A minibinder against an FBD domain-containing protein from Camellia sinensis

The starting binder covered an exposed β-strand edge and the neighbouring helical surface of an FBD domain-containing protein from Camellia sinensis. The site was largely hydrophobic, with charged residues around its rim. All structures and binding outcomes described here came from computation, not experiment.

Target sequence: MPYESCFEDEIIPKLMSKWKALEILVLGSSLEMEEILAETAIHCKNLVAFAVISGYIEERHASAIVNLLPNIKRLSLRHAHMARENLVMILKGCKELEYLDVSFCEGFDEGDGEILKLASHISSFKDKGSSLDNYYCEDDCSSFRYDGFFDGYWSE

Starting binder sequence: MSERIYLALYLDKDSKELYLYLQVGDKTFYFKDLKSFVKVMVEYFGLDDKEEVEKFFELLIIR

Predicted structure:
């Protein structure tokens, strides 16, 4: 057995197999992200957009995104705690991104030259408010935005 | 044609409350609490392990 999840009844495979037409998935944390993405990659072939809001994005999470969602079109990691090298990994591995929002993150600066170069092919790239500084952002921490992530879904 | 499905978080601008939102074709579900989520997962999707559905719900909620 490769590993044991915190779920005993295999709910993640059961749920994802019933959601084969899933196009958008938003998570409120990085907990169990690896298993969720593995089952999503197996069952949800139509996934277009993935988001984790206010997540702690470690190397293993970035690796899972790259390995399991290499063709993802839209990714949002707003308000994440994410080391710079993990964002670099995502930019190098998810080469079909059209939308990437890493606004208000901790771990890299807005306007980072290498990151901007790696993201130059992404038509909608957002890094506003991101900084290396370790401080708590109170202003806009909970909001999820309609600034491109959901384009094509709300009005059809 | 298969039904489009998406699962997202929704911010109500007036109440400033955050809701879990599930769309299945033309049908929309808004969940304010665990009980309503479990009910839909059990009754609509046939996921009858209530405790496991409850654990999954916690992965969708922003702290």
């Amino acid at each position: 057995m490769p590993y044991e999840s915190c779920f005993e009844d295999e709910i993640i495979p059961k749920l994802m197999s019933k959601w084969k037409a899933l196009e958008i998935l938003v998570l409120g944390s990085s907990l169990e992200m690896e298993e969720i993405l593995a089952e999503t990659a197996i069952h949800c072939k139509n996934l277009v957009a993935f988001a984790v809001i206010s997540g702690y994005i470690e190397e293993r999470h970035a690796s899972a995104i790259v390995n399991l969602l290499p063709n993802i079109k839209r990714l949002s990691l707003r308000h994440a705690h994410m080391a710079r090298e993990n964002l670099v990994m995502i930019l190098k591995g998810c080469k079909e991104l059209e939308y990437l929002d890493v606004s208000f993150c901790e771990g890299f600066d807005e306007g980072d030259g290498e990151i901007l170069k790696l993201a130059s092919h992404i038509s909608s790239f957002k890094d506003k408010g991101s900084s290396l500084d370790n401080y708590y952002c109170e202003d806009d921490c909970s909001s999820f935005r309609y600034d491109g992530f959901f384009d094509g879904y709300w009005s059809e | 044609m298969s039904e489009r499905i998406y699962l997202a978080l929704y911010l109500d601008k007036d109440s400033k409350e955050l809701y879990l939102y599930l769309q299945v074709g033309d049908k929309t579900f808004y969940f304010k609490d665990l009980k309503s989520f479990v009910k839909v997962m059990v009754e609509y999707f046939g996921l009858d392990d209530k405790e496991e559905v409850e654990k999954f719900f916690e992965l969708l909620i922003i702290r």

The binder's first strand paired with the target backbone at Glu23 and Ile24. Binder Ile5, Leu7, Met41 and Phe45 gathered around target Trp19, while the binder's second helix lay against target Phe7, Ile11, Ile12 and Leu15. Every change was made in the binder and compared with the working design, the best obtained up to that point.

The first change, p.Lys55His, was predicted to be harmless but of no benefit. In the second helix, lysine had touched target Phe7 and hydrogen-bonded to the backbone of target Cys6, whereas histidine bonded to target Glu32. One polar contact may simply have offset another, and the starting sequence was kept.

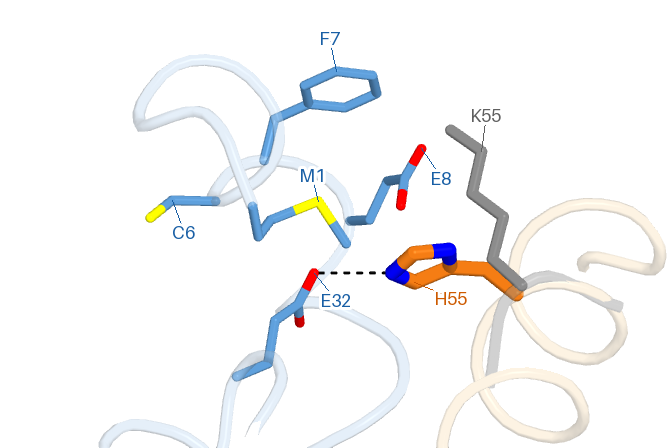
The p.Lys55His site, with the old side chain in gray, the new one in orange and target residues, including Cys6, Phe7 and Glu32, in blue. Only one of the repeated predictions is pictured each time, with dashes for its possible hydrogen bonds; the text goes by what most predictions agree on, which may be fewer bonds.

The pair p.Leu9Ala + p.Tyr10Leu was predicted to be very helpful. In the first strand, Leu9 had rested on target Val26; alanine formed a backbone hydrogen bond with that residue and touched target Leu27. Tyr10 had only grazed target Tyr146, and its replacement found no steady partner. Smaller side chains may have let the strands pair more closely, although neither change was tested alone. This became the working design.

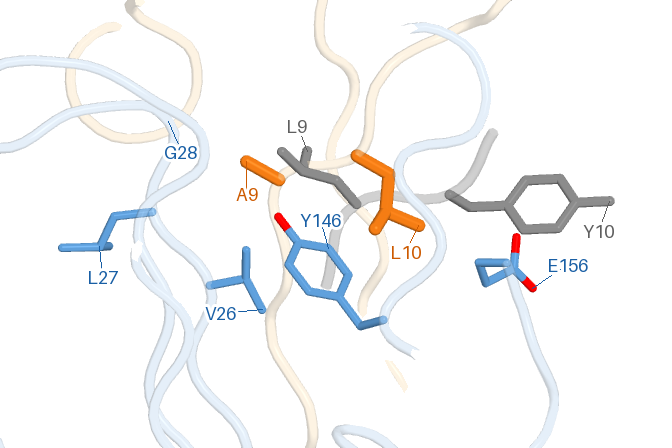
The p.Leu9Ala + p.Tyr10Leu sites with target Val26, Leu27, Gly28 and Tyr146.

For p.Leu7Ile + p.Tyr19Val + p.Leu59Arg, the predicted effect was helpful. Isoleucine, a β-branched residue well suited to strands, kept the leucine's backbone bonds and its contacts with target Trp19 and Leu25, and added target Leu22. Binder position 19, in the second strand, had no stable contact before or after. In the second helix, Arg59 gave up target Phe7 and Ile36 but retained target Leu31 and formed a salt bridge with target Glu32. The binder also shifted, bringing its Ala9 into a backbone bond with target Gly28. Credit could not be divided among the three changes, and all were carried forward.

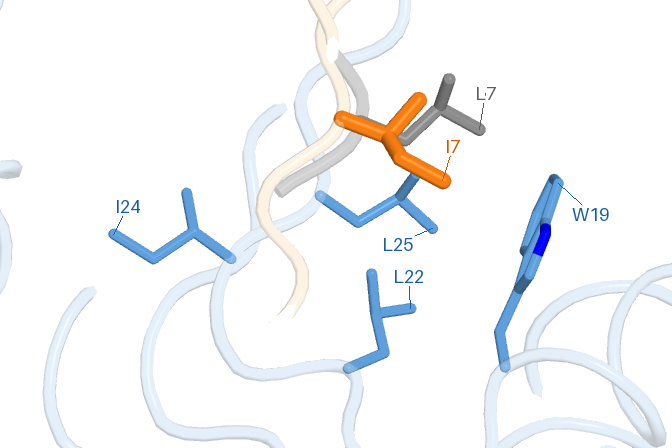
The p.Leu7Ile site with target Trp19, Leu22, Ile24 and Leu25.

Combining p.Lys13Leu + p.Arg59Tyr was predicted to be very harmful, and no reliable binding arrangement emerged. Lys13, in the loop after the first strand, had touched target Ser54. Tyrosine could not reproduce the salt bridge from Arg59 to target Glu32, but leucine had been tolerated there without one, so ring bulk or the loop change may have mattered more. Both were discarded.

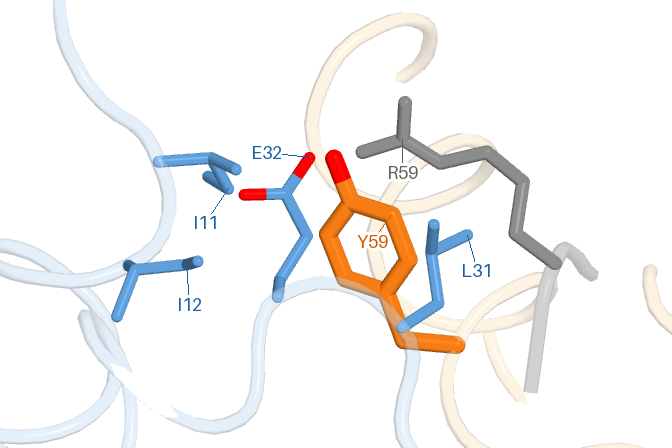
The p.Arg59Tyr change laid onto the earlier pose, with target Ile11, Ile12, Leu31 and Glu32.

The single change p.Gln23Trp was harmful in the prediction and was not kept. Neither residue at this second-strand position held a steady contact with the target. Elsewhere, binder Leu10 lost target Phe144 and binder Leu60 lost target Leu27, while binder Arg63 gained target Leu31, so any effect of the large ring was probably indirect.

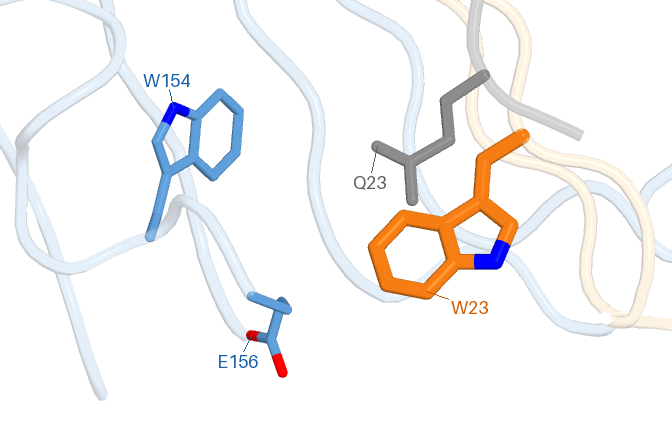
The p.Gln23Trp site with target Trp154 and Glu156.

With p.Tyr6Leu + p.Ala8Ser, the prediction was of serious harm. Tyr6 had lain against target Glu23 and Ile24; leucine kept Ile24 and reached target Phe150 and Tyr153. Serine, like alanine, touched target Val26, but placed a hydroxyl beside a nonpolar side chain. That mismatch, or the renewed loss of contact between binder Leu60 and target Leu27, could have outweighed the added packing. The working design stood.

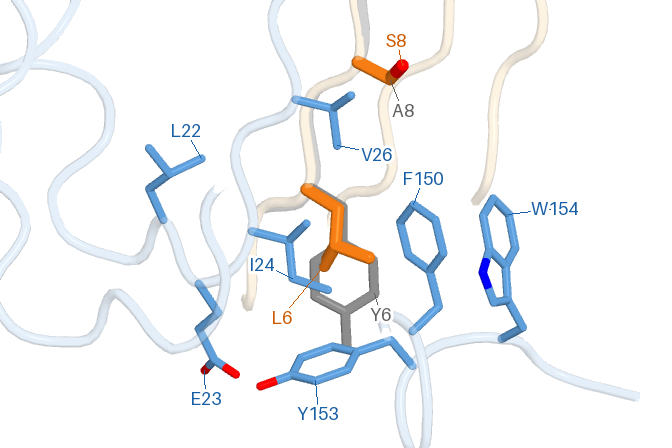
The p.Tyr6Leu + p.Ala8Ser sites with target Glu23, Ile24, Val26, Phe150 and Tyr153.

The design carrying p.Glu3Arg + p.Asp14Glu + p.Leu60Glu was predicted to suffer severe harm and could not be placed confidently on the target. Glu3 had only brushed target Ala21, while Asp14, in a loop, had touched target Cys141 and bonded to the backbone of target Ser143. Leu60 had packed against target Leu27, where a carboxylate would be poorly suited, although the other changes could also have contributed. None was retained.

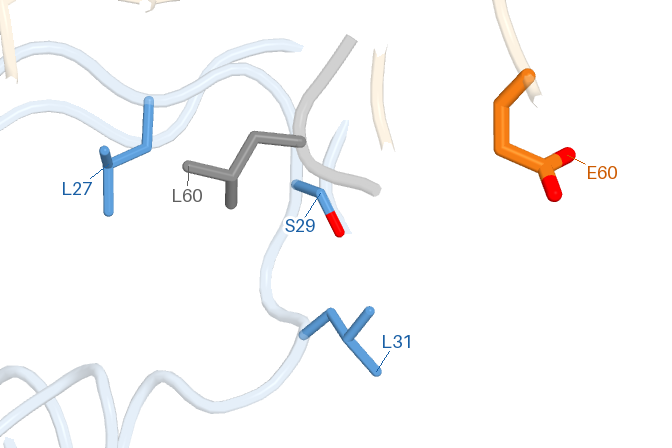
The p.Leu60Glu change laid onto the earlier pose, with target Leu27, Ser29 and Leu31.

The changes p.Thr28Glu + p.Leu60Val were together predicted to be helpful. Binder position 28, in the third strand, made no lasting target contact in either form. Valine preserved the packing against target Leu27 and gained backbone hydrogen bonds with target Gly28 and Ser29, and binder Arg59 also bonded to Ser29. The shorter hydrophobic side chain plausibly let the end of the helix approach this loop, though its effect was not isolated. Both entered the working design.

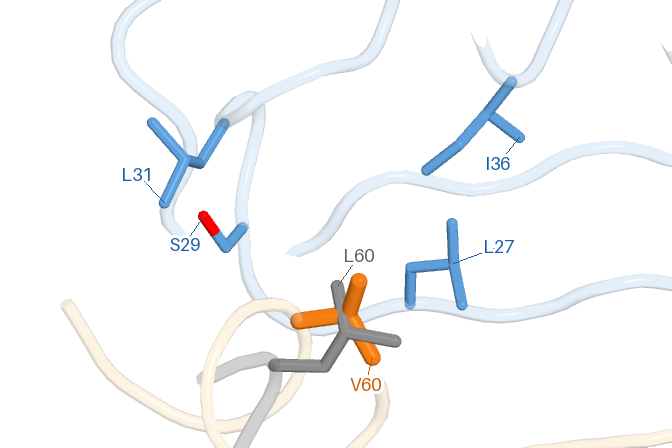
The p.Leu60Val site with target Leu27, Ser29, Leu31 and Ile36.

At the C-terminus, p.Arg63Leu was predicted to be highly harmful, leaving no dependable model of the complex. Arginine had made only glancing contact with target Ser29, so the contacts did not explain the result. Its charge may have suited an exposed terminus facing an acidic target, and it was retained.

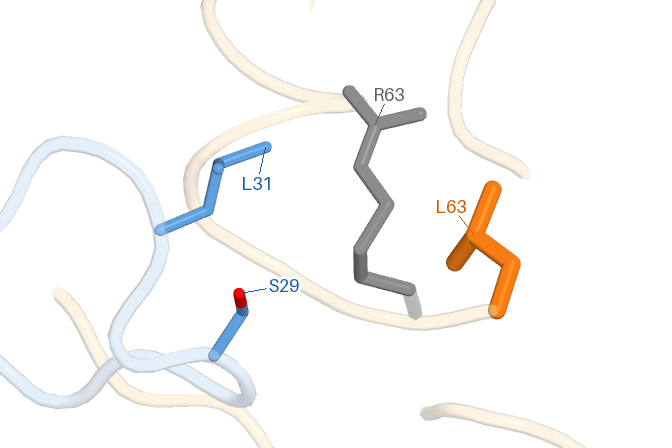
The p.Arg63Leu change laid onto the earlier pose, with target Ser29 and Leu31.

On its own, p.Lys13Pro had a helpful predicted effect. In the working design, lysine had come to rest against target His79; proline kept that contact and added target Ile53. Its compact ring offered a nonpolar surface and may also have steadied the binder's loop. The change was adopted.

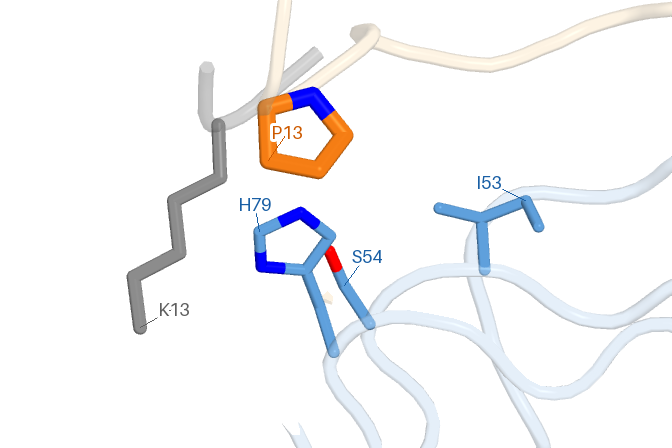
The p.Lys13Pro site with target Ile53, Ser54 and His79.

The substitutions p.Tyr6Arg + p.Tyr21Ile were predicted to be harmless, with no clear gain. Arginine maintained the contacts with target Glu23 and Ile24, formed a salt bridge with Glu23 and reached target Phe150. In the second strand, isoleucine packed against target Phe149 and Phe150, where tyrosine had scarcely reached the latter. These additions may only have compensated for the two lost aromatic rings, and the working design was unchanged.

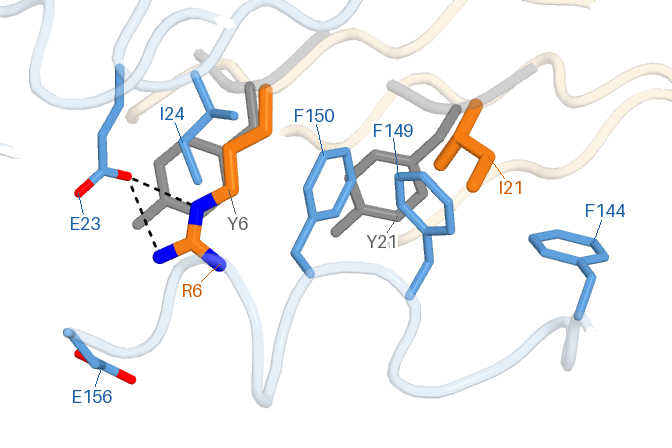
The p.Tyr6Arg + p.Tyr21Ile sites with target Glu23, Ile24, Phe149 and Phe150.

The combination p.Ile7Tyr + p.Ala9Leu was predicted to do great harm, and its position on the target was uncertain. Ile7 had fitted among target Trp19, Leu22 and Leu25, and the two binder residues together had bonded to the target backbone at Ile24, Val26 and Gly28. Larger side chains probably crowded this close pairing, although leucine at position 9 had been accommodated in the starting binder. The pair was rejected.

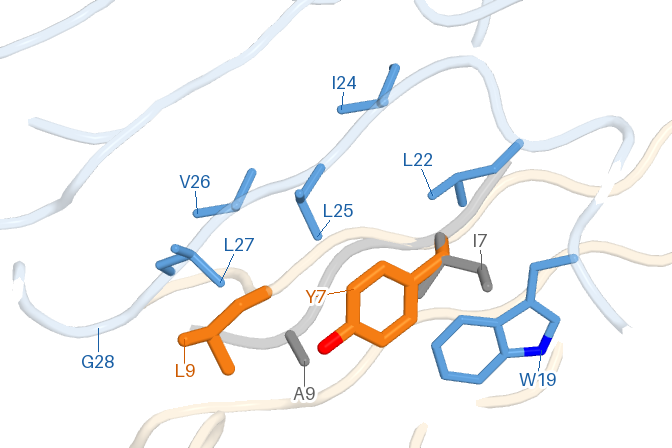
The p.Ile7Tyr + p.Ala9Leu sites with target Trp19, Leu22, Leu25, Val26 and Gly28.

In the second helix, p.Glu52Ala was predicted to be strongly harmful. Alanine still touched target Ile11 and removed a negative charge close to target Asp9, which might have been expected to help. The contacts offered no clear explanation, and glutamate remained.

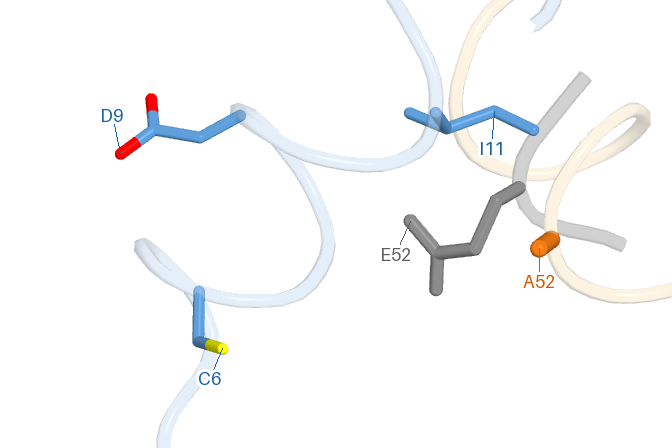
The p.Glu52Ala site with target Cys6, Asp9 and Ile11.

Joined as p.Tyr6Arg + p.Tyr21Ile + p.Ile61Ser, three changes were predicted to be very harmful and gave no trustworthy complex. The first two had been harmless together, which implicated p.Ile61Ser, at least in their company. Ile61 had hardly touched target Gly28, so its hydrophobic side chain may instead have supported the binder's own fold at the end of the second helix. This design was set aside.

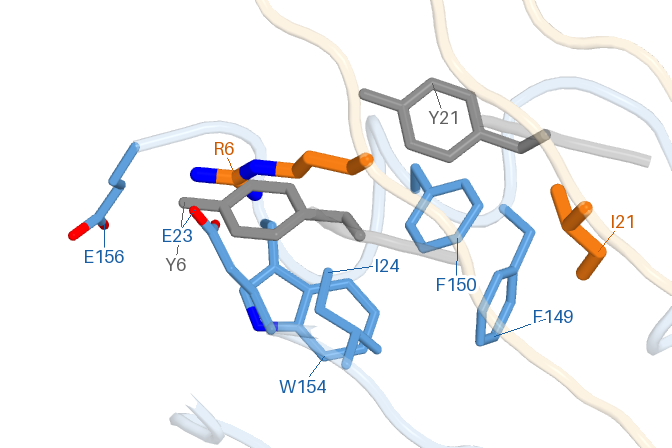
The p.Tyr6Arg + p.Tyr21Ile sites with target Glu23, Ile24, Phe149 and Phe150.

For p.Arg4Lys + p.Asp12Trp, the predicted harm was large, with no well-defined placement of the binder. Arg4, just before the first strand, had lain against target Glu23, and Asp12, at the strand's far end, had been in marginal contact with target Tyr146. Lysine preserved the charge, so the loss of arginine's shape or the bulk of tryptophan could have been responsible. Neither change was kept.

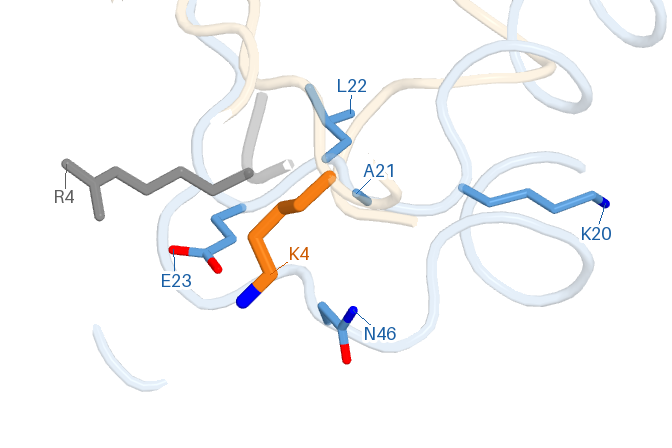
The p.Arg4Lys change laid onto the earlier pose, with target Lys20, Ala21, Leu22 and Glu23.

The double change p.Arg4Ala + p.Asp49Ala was predicted to be severely harmful and also lacked a credible bound arrangement. It removed the side chain lying against target Glu23, whereas Asp49, in the loop before the second helix, had no regular target partner. Two unfavorable designs had now replaced Arg4, suggesting a role for it without isolating one. The working design was retained.

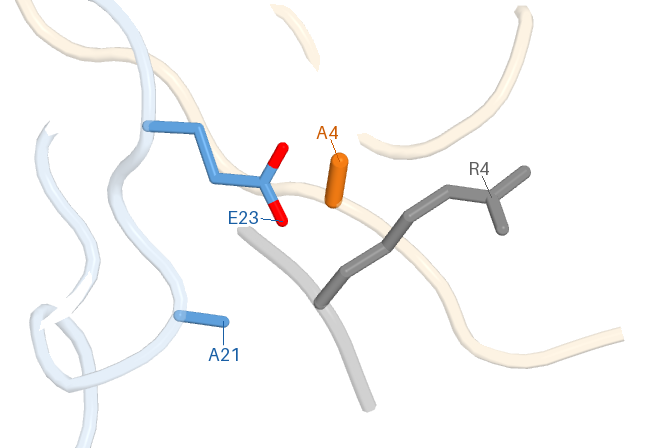
The p.Arg4Ala site with target Ala21 and Glu23.

Introducing p.Asp49Asn + p.Glu52Gly was very harmful according to the prediction. Position 49 remained without a steady target contact, glycine all but lost the packing against target Ile11, and the binder shifted. Glycine tends to weaken helices, but the similar outcome with alanine suggested that something in the glutamate side chain itself was useful. These changes were dropped.

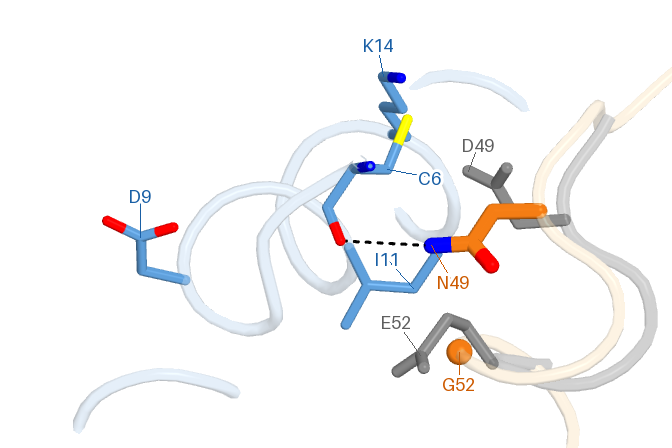
The p.Asp49Asn + p.Glu52Gly sites with target Cys6, Asp9, Ile11 and Lys14.

The best design overall was therefore the one obtained on adding p.Lys13Pro. It carried p.Leu7Ile + p.Leu9Ala + p.Tyr10Leu + p.Lys13Pro + p.Tyr19Val + p.Thr28Glu + p.Leu59Arg + p.Leu60Val, had a confidently modelled interface and was predicted to bind far better than the starting sequence.

Final binder sequence: MSERIYIAALLDPDSKELVLYLQVGDKEFYFKDLKSFVKVMVEYFGLDDKEEVEKFFERVIIR

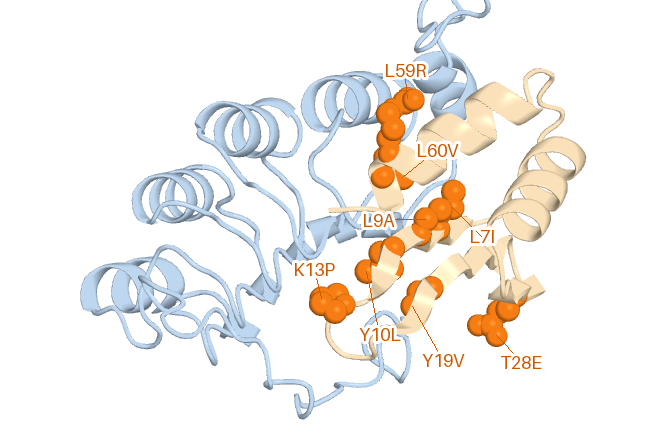
The whole final complex, with the target in pale blue, the binder in pale orange and side chains that differ from the start as orange spheres.

Taken together, the predictions favored a binder strand paired closely with the target backbone from Ala21 to Gly28, with branched hydrophobic residues at binder positions 5 and 7 and small ones at 8 and 9. Binder Met41, Phe45 and Phe57 completed the cover over target Trp19, and binder Leu47 and Phe56 met target Leu15. At one end of the site, the favored design placed Leu10 and Pro13 against target Ile53, with binder Asp14 forming a salt bridge to target Arg78. Its second helix presented a compact hydrophobic Val60 to target Leu27 and a positive Arg59 to target Glu32, though several of these preferences rested on combined changes.

The predictions also favored keeping binder Glu52, Ile61, Arg63 and, less certainly, Arg4, despite their modest contacts. They argued against tryptophan at binder position 23 and, from combined changes only, against bulk at positions 7 and 9 or polar side chains facing target Val26 and Leu27. Extra contacts around target Phe150 brought no predicted advantage in the combinations tried.